# Mutating a nanobody against a Meloidogyne galectin

The nanobody covers a patch of strands and adjoining loops on a galectin from the root-knot nematode Meloidogyne, where aromatic and aliphatic side chains lie among charged ones. Every structure and binding outcome here is computed, and none comes from a measurement.

The target, possibly one domain of the full protein: MVHIDGKEFLHYYLKDLPRLSLVEVSSAVELSSVQLCYREPFCPGHSILTDLTVPLTIDFAKLGYGTGFAPPKRIIILGTPLAQPESFSINIGEPGQLFVDANVLFRFSLLFNETQFILNTWIVGKGWELEYRYRPKGFPFKVGESFFLEILPSSNNWIHVVFVNGNAFGISRYDLSKVSQMSIEGDIQVSKVILCEQIEM

The starting nanobody: QVQLQESGGGLVQAGGSLRLSCKASGITVSDVLMTWYRQAPGKERELVALINADGTTNTVDSVKGRFTISRDNVQNTVYLEMNNLKPEDTAVYYCNAVDFAAATEYWGQGTQVTVSS

In silico complex, binder last:
Amino acid sequence: MVHIDGKEFLHYYLKDLPRLSLVEVSSAVELSSVQLCYREPFCPGHSILTDLTVPLTIDFAKLGYGTGFAPPKRIIILGTPLAQPESFSINIGEPGQLFVDANVLFRFSLLFNETQFILNTWIVGKGWELEYRYRPKGFPFKVGESFFLEILPSSNNWIHVVFVNGNAFGISRYDLSKVSQMSIEGDIQVSKVILCEQIEM
Amino acid sequence: QVQLQESGGGLVQAGGSLRLSCKASGITVSDVLMTWYRQAPGKERELVALINADGTTNTVDSVKGRFTISRDNVQNTVYLEMNNLKPEDTAVYYCNAVDFAAATEYWGQGTQVTVSS
Repeated sequence: MVHIDGKEFLHYYLKDLPRLSLVEVSSAVELSSVQLCYREPFCPGHSILTDLTVPLTIDFAKLGYGTGFAPPKRIIILGTPLAQPESFSINIGEPGQLFVDANVLFRFSLLFNETQFILNTWIVGKGWELEYRYRPKGFPFKVGESFFLEILPSSNNWIHVVFVNGNAFGISRYDLSKVSQMSIEGDIQVSKVILCEQIEM
Repeated sequence: QVQLQESGGGLVQAGGSLRLSCKASGITVSDVLMTWYRQAPGKERELVALINADGTTNTVDSVKGRFTISRDNVQNTVYLEMNNLKPEDTAVYYCNAVDFAAATEYWGQGTQVTVSS
């Protein structure tokens, strides 16, 4: 639906909405602003963390977020790439020391120079599994520009990462019932982390 | 409608070779993550090898040097070249595709590989 000056101008049914990644406004208009009518993340019964320093680790039990990562839980991260960034990573894991005695069931890494994502799992006693690589259509991360990302589980033990443009996510095929923590490392500043536990109604 | 069709399985003596094929329709194999899995009787399905959309590959250590994953974009087909086969390679082999943009995953029906001693 398109409005001009608060009045409906055009109503159009879009097909394949999940596959759309571009809105284009062409040459007859000078834009003064673009507003994405993107609902600010709202999470009844959630924790909002600010004053964060990367690298960081968030213990879900200490925040009352509980054990397990299943719907309707989701995590929202507001970050900004540092100057000349190489990469950053997000790890979701079980209790203990990640990469020592606790499984990392989902590791998402973003490579700025290669414009790609790497996904992996690290298992106690085994180490790294095979990494997956994904190059998103339209790499959404720019130095000095804030970004959202959203991390959410599905009923099939998948973990999804959703960006501002709605692309790219990873897969974990492990039981997420013991997930208890998240860590963030690398070349981003994190201004906010929101731990959500309810589906917005 | 996406379909993955495996072929090329069968009975082979230890030390022998097979090439598995996964012909895709409804998706383009160079746009998605393509993976071979296998499942032996009474065991969990395990990852064997993968090829990323950009053509880079990874293979598990237990078959590294013996198995090679590859892709033919014209035929829209992914292959698993299996050499120096061992009885422990006996399993049903499954082709899997993950379309990250569509948030979907597809499985083939599987093809049996049996390695006799």

Numbering is sequential along each chain, with no antibody scheme applied. At the start, the nanobody's CDR1, CDR2 and nearby framework meet the target stretch from Leu130 to Arg133, while CDR3 reaches the target's Tyr134, Trp158, Phe169, Ile171 and Arg173. All mutations are in the nanobody, and each mutant is built on and compared with the best design so far.

## 1. What is the predicted verdict on Asn58 to Gly?

Beneficial. In CDR2, Asn58 packs against the target's Leu130 and hydrogen-bonds to the backbone of Glu131. Glycine gives up that bond and only grazes Leu130, so the contacts do not explain the gain, though a more flexible backbone may help. Gly58 is carried forward.

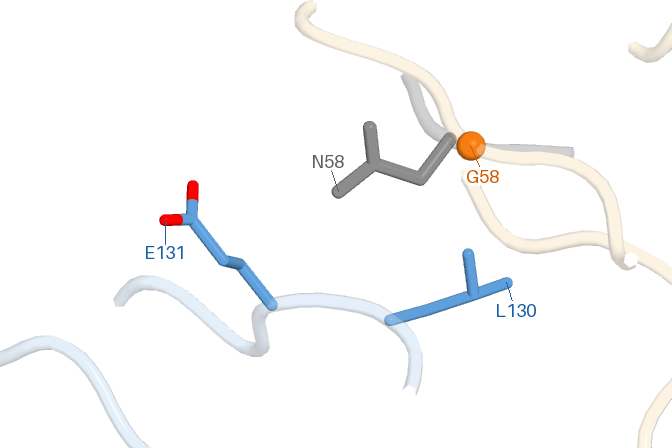
Asn58 to Gly beside the target's Leu130 and Glu131, with the old side chain gray, the new one orange and target residues blue. Here and below, any dashes link polar atoms that lie close in one sampled model; only those that persist from model to model count as bonds in the text.

## 2. Is Thr59 to Leu predicted to harm or help the complex?

Neither; it is roughly neutral. This CDR2 position only brushes the target's Leu130 with either side chain, so the extra hydrophobic bulk apparently finds nothing to bury against. Thr59 stays.

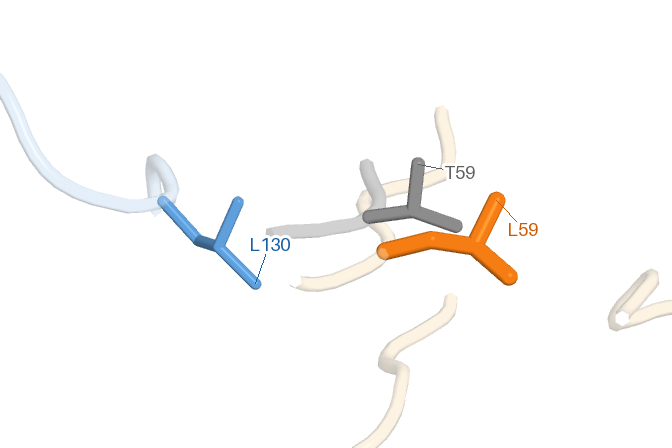
Thr59 to Leu near the target's Leu130.

## 3. If we make Leu33 to Phe and Phe100 to Met, do we lose predicted affinity?

No, we gain a great deal. In CDR1, Leu33 packs on the target's Tyr132, and Phe33 extends that contact to Arg133 and Tyr134. In CDR3, Met100 keeps the hold of Phe100 on the target's Leu119, Tyr134, Phe169 and Ile171, adds Tyr132, and makes a backbone-to-backbone hydrogen bond with Gly170. The nanobody's Val98 lets go of Ile171.

A ring may suit the flat surface at position 33, and a flexible chain the hydrophobic cluster at 100, but the credit cannot be divided. Both mutations are carried forward.

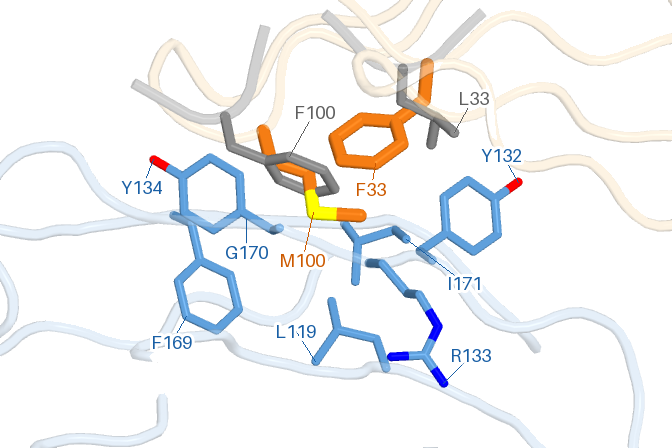
Leu33 to Phe and Phe100 to Met among the target's Leu119, Tyr132, Arg133, Tyr134, Phe169, Gly170 and Ile171.

## 4. Is predicted binding preserved in the Leu50 to Lys mutant?

No, it is reduced. Leu50 in CDR2 rests on the target's Leu130 and Tyr132. Lysine keeps both and adds Glu131, but the nanobody's Leu47 slips from Leu130 to Glu129. A charge probably sits poorly on this hydrophobic spot, and new contacts elsewhere, including a salt bridge from the nanobody's Glu105 to the target's Arg173, do not compensate. Leu50 stays.

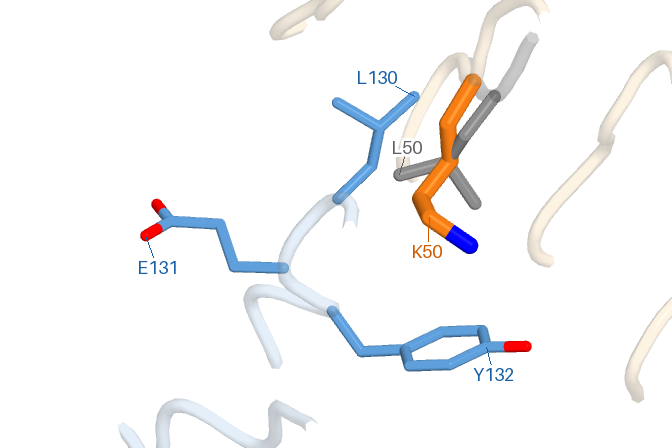
Leu50 to Lys with the target's Leu130, Glu131 and Tyr132.

## 5. Is predicted binding better after Asn52 to Asp, or not?

It is far worse. Asn52 in CDR2 packs on the target's Arg133 and hydrogen-bonds to its backbone, whereas the mutant cannot be placed on the target reliably. Aspartate has almost the same shape but is charged and cannot donate a hydrogen bond, which suggests that the neutral amide matters. Asn52 stays.

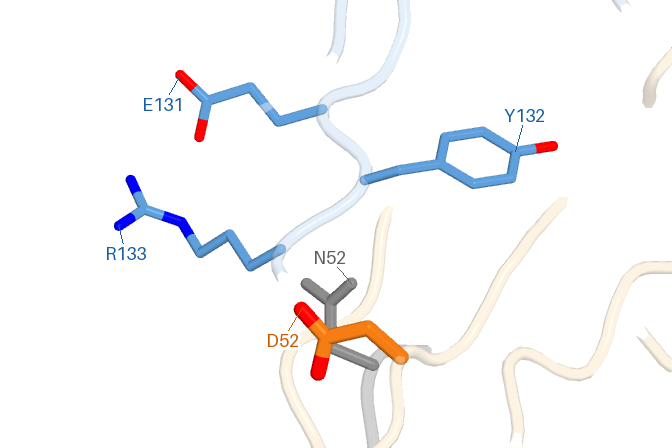
Asn52 to Asp beside the target's Glu131, Tyr132 and Arg133.

## 6. What would you expect Phe33 to Met to do to binding strength, if anything?

The prediction is that it weakens it greatly. Phe33 in CDR1 spans the target's Tyr132, Arg133 and Tyr134, while methionine reaches only Tyr132. The nanobody's Met100 also loses the target's Gly170 and Ile171, although Asn52, Thr56 and Ala103 pick up contacts. A flat ring may fit here better than a flexible chain. Phe33 stays.

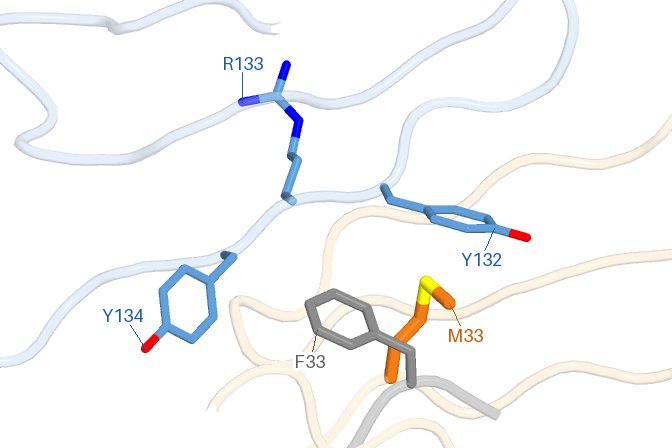
Phe33 to Met against the target's Tyr132, Arg133 and Tyr134.

## 7. What is the predicted verdict on Glu105 to Asp?

Detrimental. Glu105 in CDR3 packs on the target's Trp158. The shorter aspartate keeps that contact and adds a salt bridge to Arg173, while the nanobody's Val98 gains Trp158 and Met100 loses its backbone bond to Gly170. CDR3 may settle less well overall, but the contacts give no clear reason. Glu105 stays.

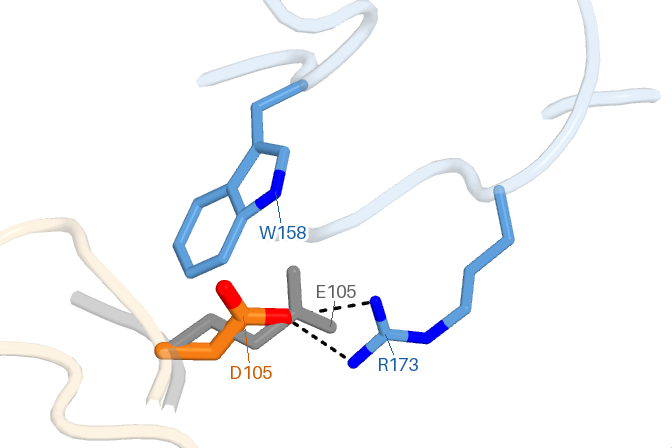
Glu105 to Asp with the target's Trp158 and Arg173.

## 8. Is Asn52 to Thr predicted to harm or help the complex?

It is very harmful. Where asparagine bonds to the backbone of the target's Arg133, threonine yields no dependable model of the complex. It is neutral and polar too, but shorter and branched, so it probably cannot reproduce the amide's geometry in CDR2. Asn52 stays.

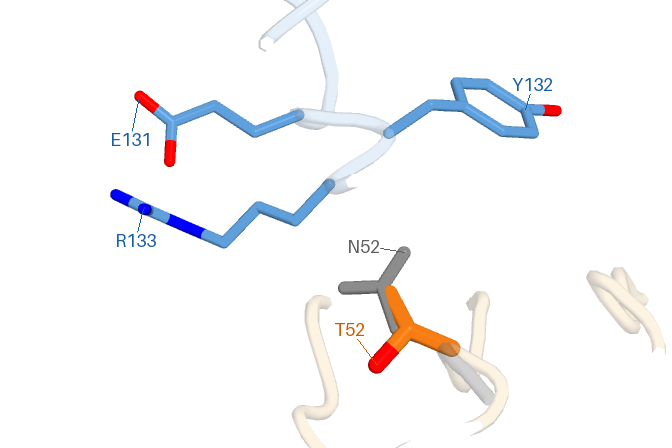
Asn52 to Thr, laid onto the earlier design's pose, with the target's Glu131, Tyr132 and Arg133.

## 9. If we make Thr59 to Ser and Thr104 to Met, do we lose predicted affinity?

Yes, predicted affinity falls. Before and after, position 59 in CDR2 only skims the target's Leu130, and position 104 in CDR3 only skims Trp158. The contacts do not account for the loss, and neither mutation can be singled out. Both threonines stay.

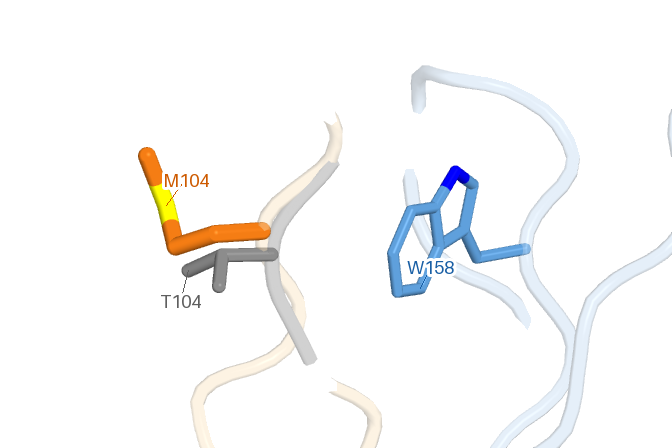
Thr104 to Met near the target's Trp158.

## 10. Is predicted binding preserved in the Glu105 to Trp mutant?

No, it is sharply reduced. Tryptophan keeps the glutamate's contact with the target's Trp158 and adds Asn156, but the nanobody's Met100 loses its bond to Gly170 and its packing on Ile171. The large ring may push CDR3 out of position. Glu105 stays.

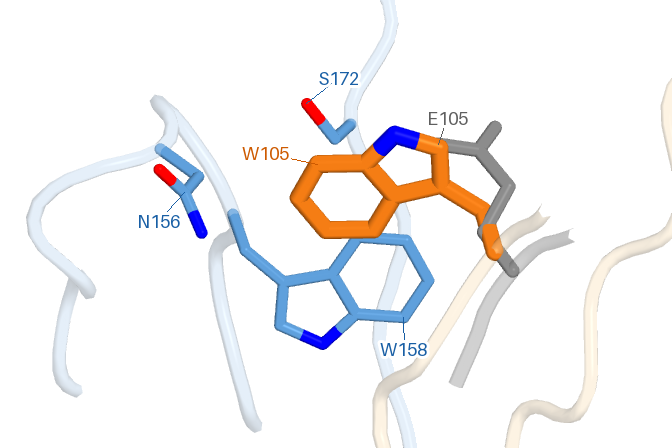
Glu105 to Trp among the target's Asn156, Trp158 and Ser172.

## 11. Is predicted binding better after Thr35 to Phe and Leu50 to Phe, or not?

It is much worse. Thr35 in CDR1 lightly touches the target's Tyr132, and Leu50 in CDR2 packs on Leu130 and Tyr132. With both enlarged, no trustworthy arrangement emerges. The rings may crowd the space around Tyr132, though this mutant cannot separate their effects. Neither is kept.

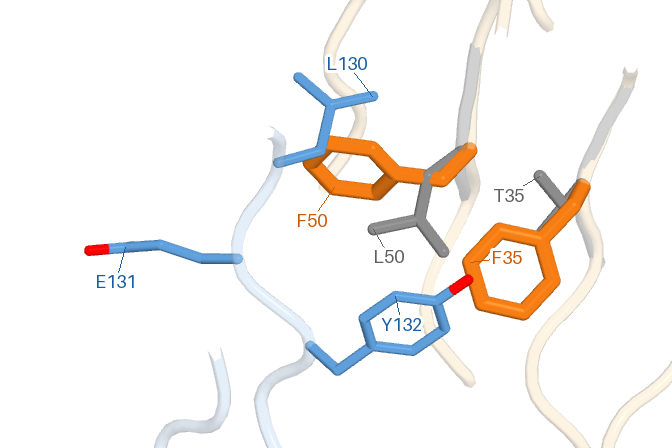
Thr35 to Phe and Leu50 to Phe, laid onto the earlier design's pose, with the target's Leu130, Glu131 and Tyr132.

## 12. What would you expect Asn52 to Pro to do to binding strength, if anything?

It is expected to weaken it severely. Proline has no side-chain group to bond with the backbone of the target's Arg133, and its ring may also distort CDR2. The prediction settles on no convincing complex. Asn52 stays.

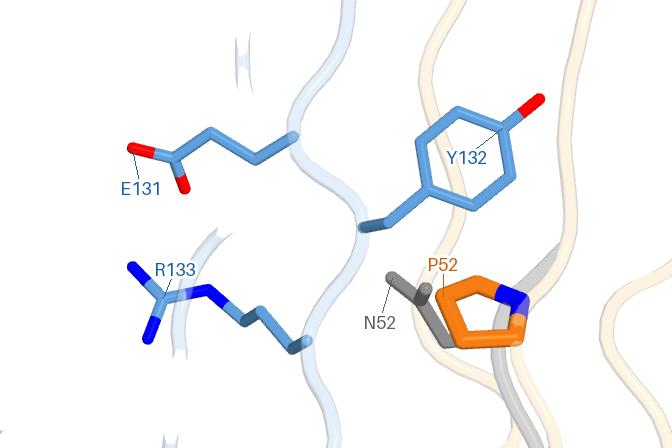
Asn52 to Pro, laid onto the earlier design's pose, with the target's Glu131, Tyr132 and Arg133.

## 13. What is the predicted verdict on Leu50 to Phe alone?

Strongly detrimental. This CDR2 position keeps the target's Leu130 but trades Tyr132 for Glu131, and the nanobody shifts. Its Phe33 leaves Arg133 and Tyr134 for Leu130, which its Val60 releases. New hydrogen bonds from the nanobody's Tyr37 and Asn52 do not make up for this.

The ring seems too bulky, and it causes a large predicted loss even without Phe35. Leu50 stays.

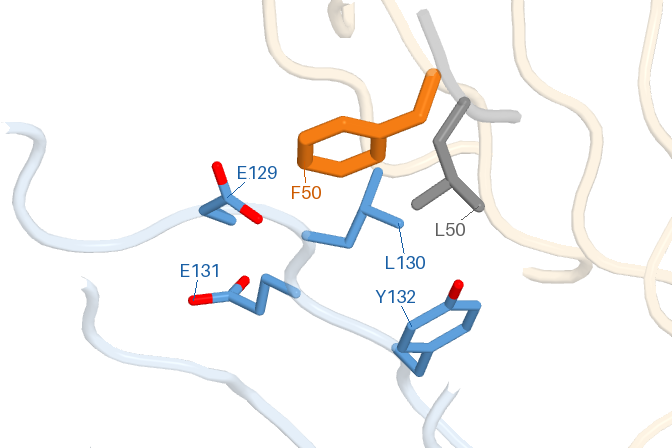
Leu50 to Phe with the target's Glu129, Leu130, Glu131 and Tyr132.

## 14. Is Ala101 to Pro predicted to harm or help the complex?

It does considerable harm. Ala101 in CDR3 lies loosely against the target's Lys15, Tyr134, Ala168 and Phe169. Proline packs more closely on Tyr134 and the nanobody's Val98 gains Trp158, but Met100 loses its backbone bond to Gly170. Proline's rigidity may force an unsuitable shape on the loop. Ala101 stays.

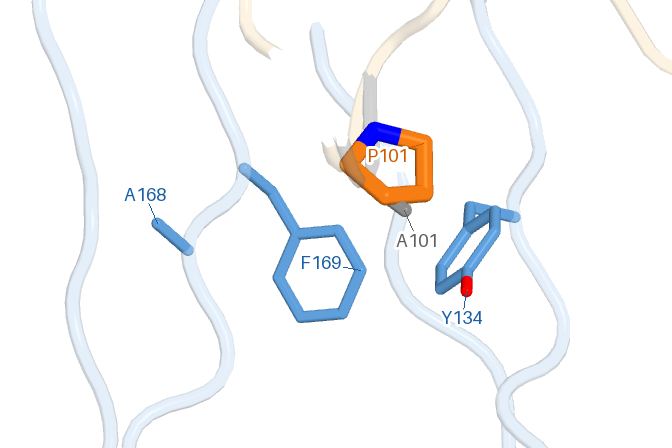
Ala101 to Pro near the target's Tyr134, Ala168 and Phe169.

## 15. If we make Ala103 to Lys, do we lose predicted affinity?

Yes, it falls steeply. Ala103 in CDR3 just reaches the target's Trp158, His160 and Gly170, and with lysine the nanobody finds no reliable placement. A long, charged side chain probably lacks room among these residues. Ala103 stays.

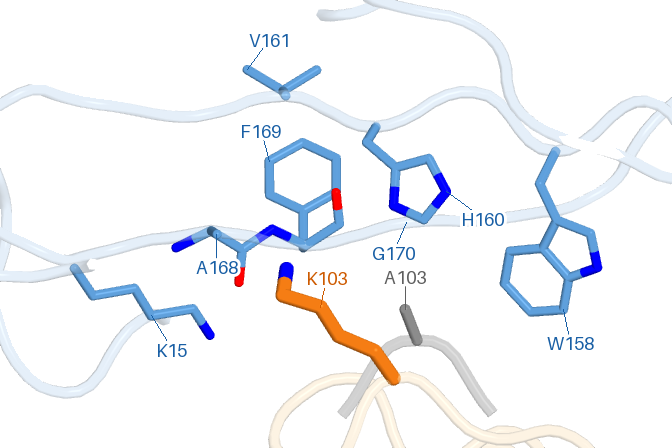
Ala103 to Lys, laid onto the earlier design's pose, with target residues including Trp158, His160, Phe169 and Gly170.

## 16. Is predicted binding preserved in the Phe33 to His mutant?

It is preserved and greatly improved. In CDR1, histidine keeps the target's Tyr132 but gives up Arg133 and Tyr134. The nanobody's Asn52 adds a hydrogen bond to the backbone of Glu131, and its Val98 gains Tyr132 and Trp158. Meanwhile its Met100 loses Gly170 and Ile171, and its Glu105 eases off Trp158.

Met33 shows several of the same changes with the opposite outcome, so contacts alone do not explain this result. A compact, polar ring may simply fit best against Tyr132. His33 is carried forward.

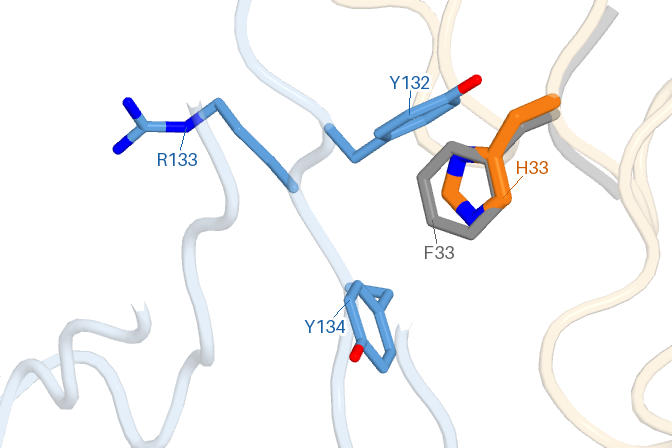
Phe33 to His against the target's Tyr132, Arg133 and Tyr134.

## 17. Is predicted binding better after Asp54 to Tyr and Ala103 to Thr, or not?

It is far worse. Asp54 in CDR2 hydrogen-bonds to the target's Gln116, and Ala103 in CDR3 now packs on Trp158 and Phe169. The mutant has no dependable docked structure. Losing the polar contact or crowding the aromatic rings could each be responsible. Neither mutation is kept.

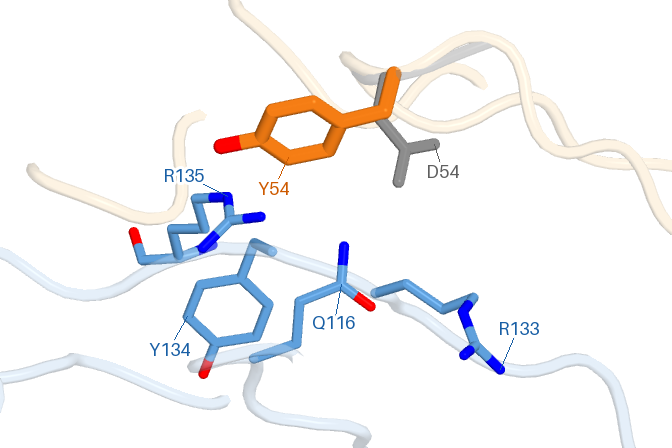
Asp54 to Tyr, laid onto the earlier design's pose, with the target's Gln116, Arg133, Tyr134 and Arg135.

## 18. What would you expect Asn52 to Tyr and Glu105 to Asp to do to binding strength, if anything?

They are predicted to weaken it greatly. Asn52 in CDR2 now bonds to the backbone of the target's Glu131 and Arg133 and packs on Tyr132 and Arg133, while Glu105 in CDR3 only grazes Trp158 and Ile171. No credible complex is found for the mutant. Tyrosine is unlikely to mimic the small amide, but Asp105 is also unfavorable alone in an earlier design, so the blame cannot be assigned. Neither is kept.

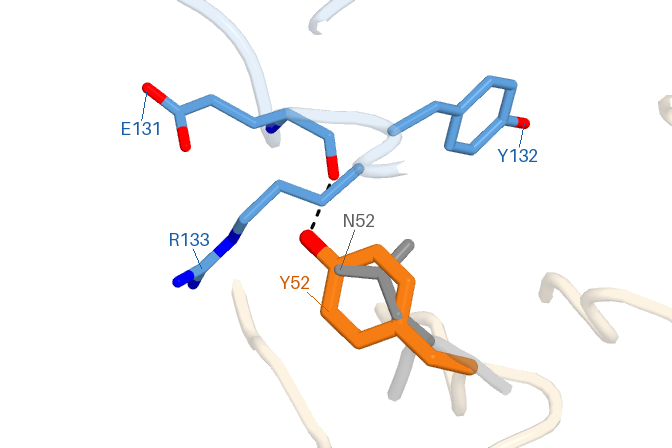
Asn52 to Tyr beside the target's Glu131, Tyr132 and Arg133.

## Which design comes out best?

Mutant 16 does, carrying Leu33 to His, Asn58 to Gly and Phe100 to Met relative to the start. It is predicted to bind far better than the starting nanobody, and its interface is modelled with confidence.

Its sequence: QVQLQESGGGLVQAGGSLRLSCKASGITVSDVHMTWYRQAPGKERELVALINADGTTGTVDSVKGRFTISRDNVQNTVYLEMNNLKPEDTAVYYCNAVDMAAATEYWGQGTQVTVSS

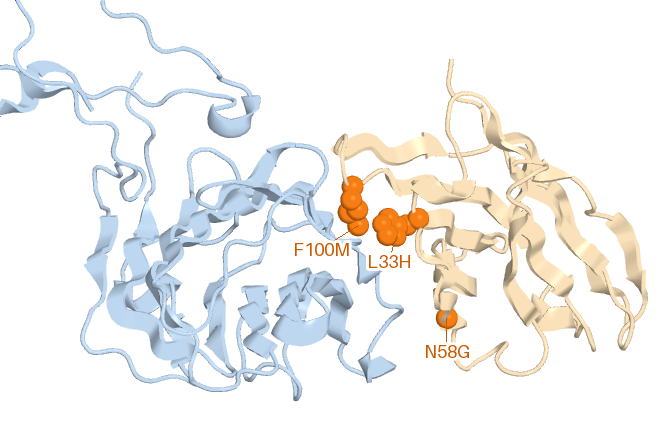
The final complex, with the target pale blue, the nanobody pale orange and the side chains that differ from the start as orange spheres.

## What does this target want from a binder?

Along the target's Leu130 to Arg133, the predictions favor a close fit from modest side chains. The nanobody's Leu47, Leu50 and Val60 cover Leu130, and position 50 does better with leucine than with a charge or a ring. Against the target's Tyr132, position 33 favors a ring, histidine above all. The amide of the nanobody's Asn52 bonds to the target backbone, and every mutant that replaces it fares far worse. Nearby, glycine is preferred to asparagine at 58, and Asp54 bonds to the target's Gln116.

On the hydrophobic patch formed by the target's Leu119, Tyr132, Tyr134, Trp158 and Phe169, the favored design places Val98, a flexible Met100 and a small Ala103, though methionine's own share of the gain is not isolated.

The predictions argue against proline at 101, lysine at 103, and aspartate or tryptophan at 105. They also caution against chasing contacts, since mutants that gain a salt bridge to the target's Arg173 still fare worse, while the best design gives up contacts and improves.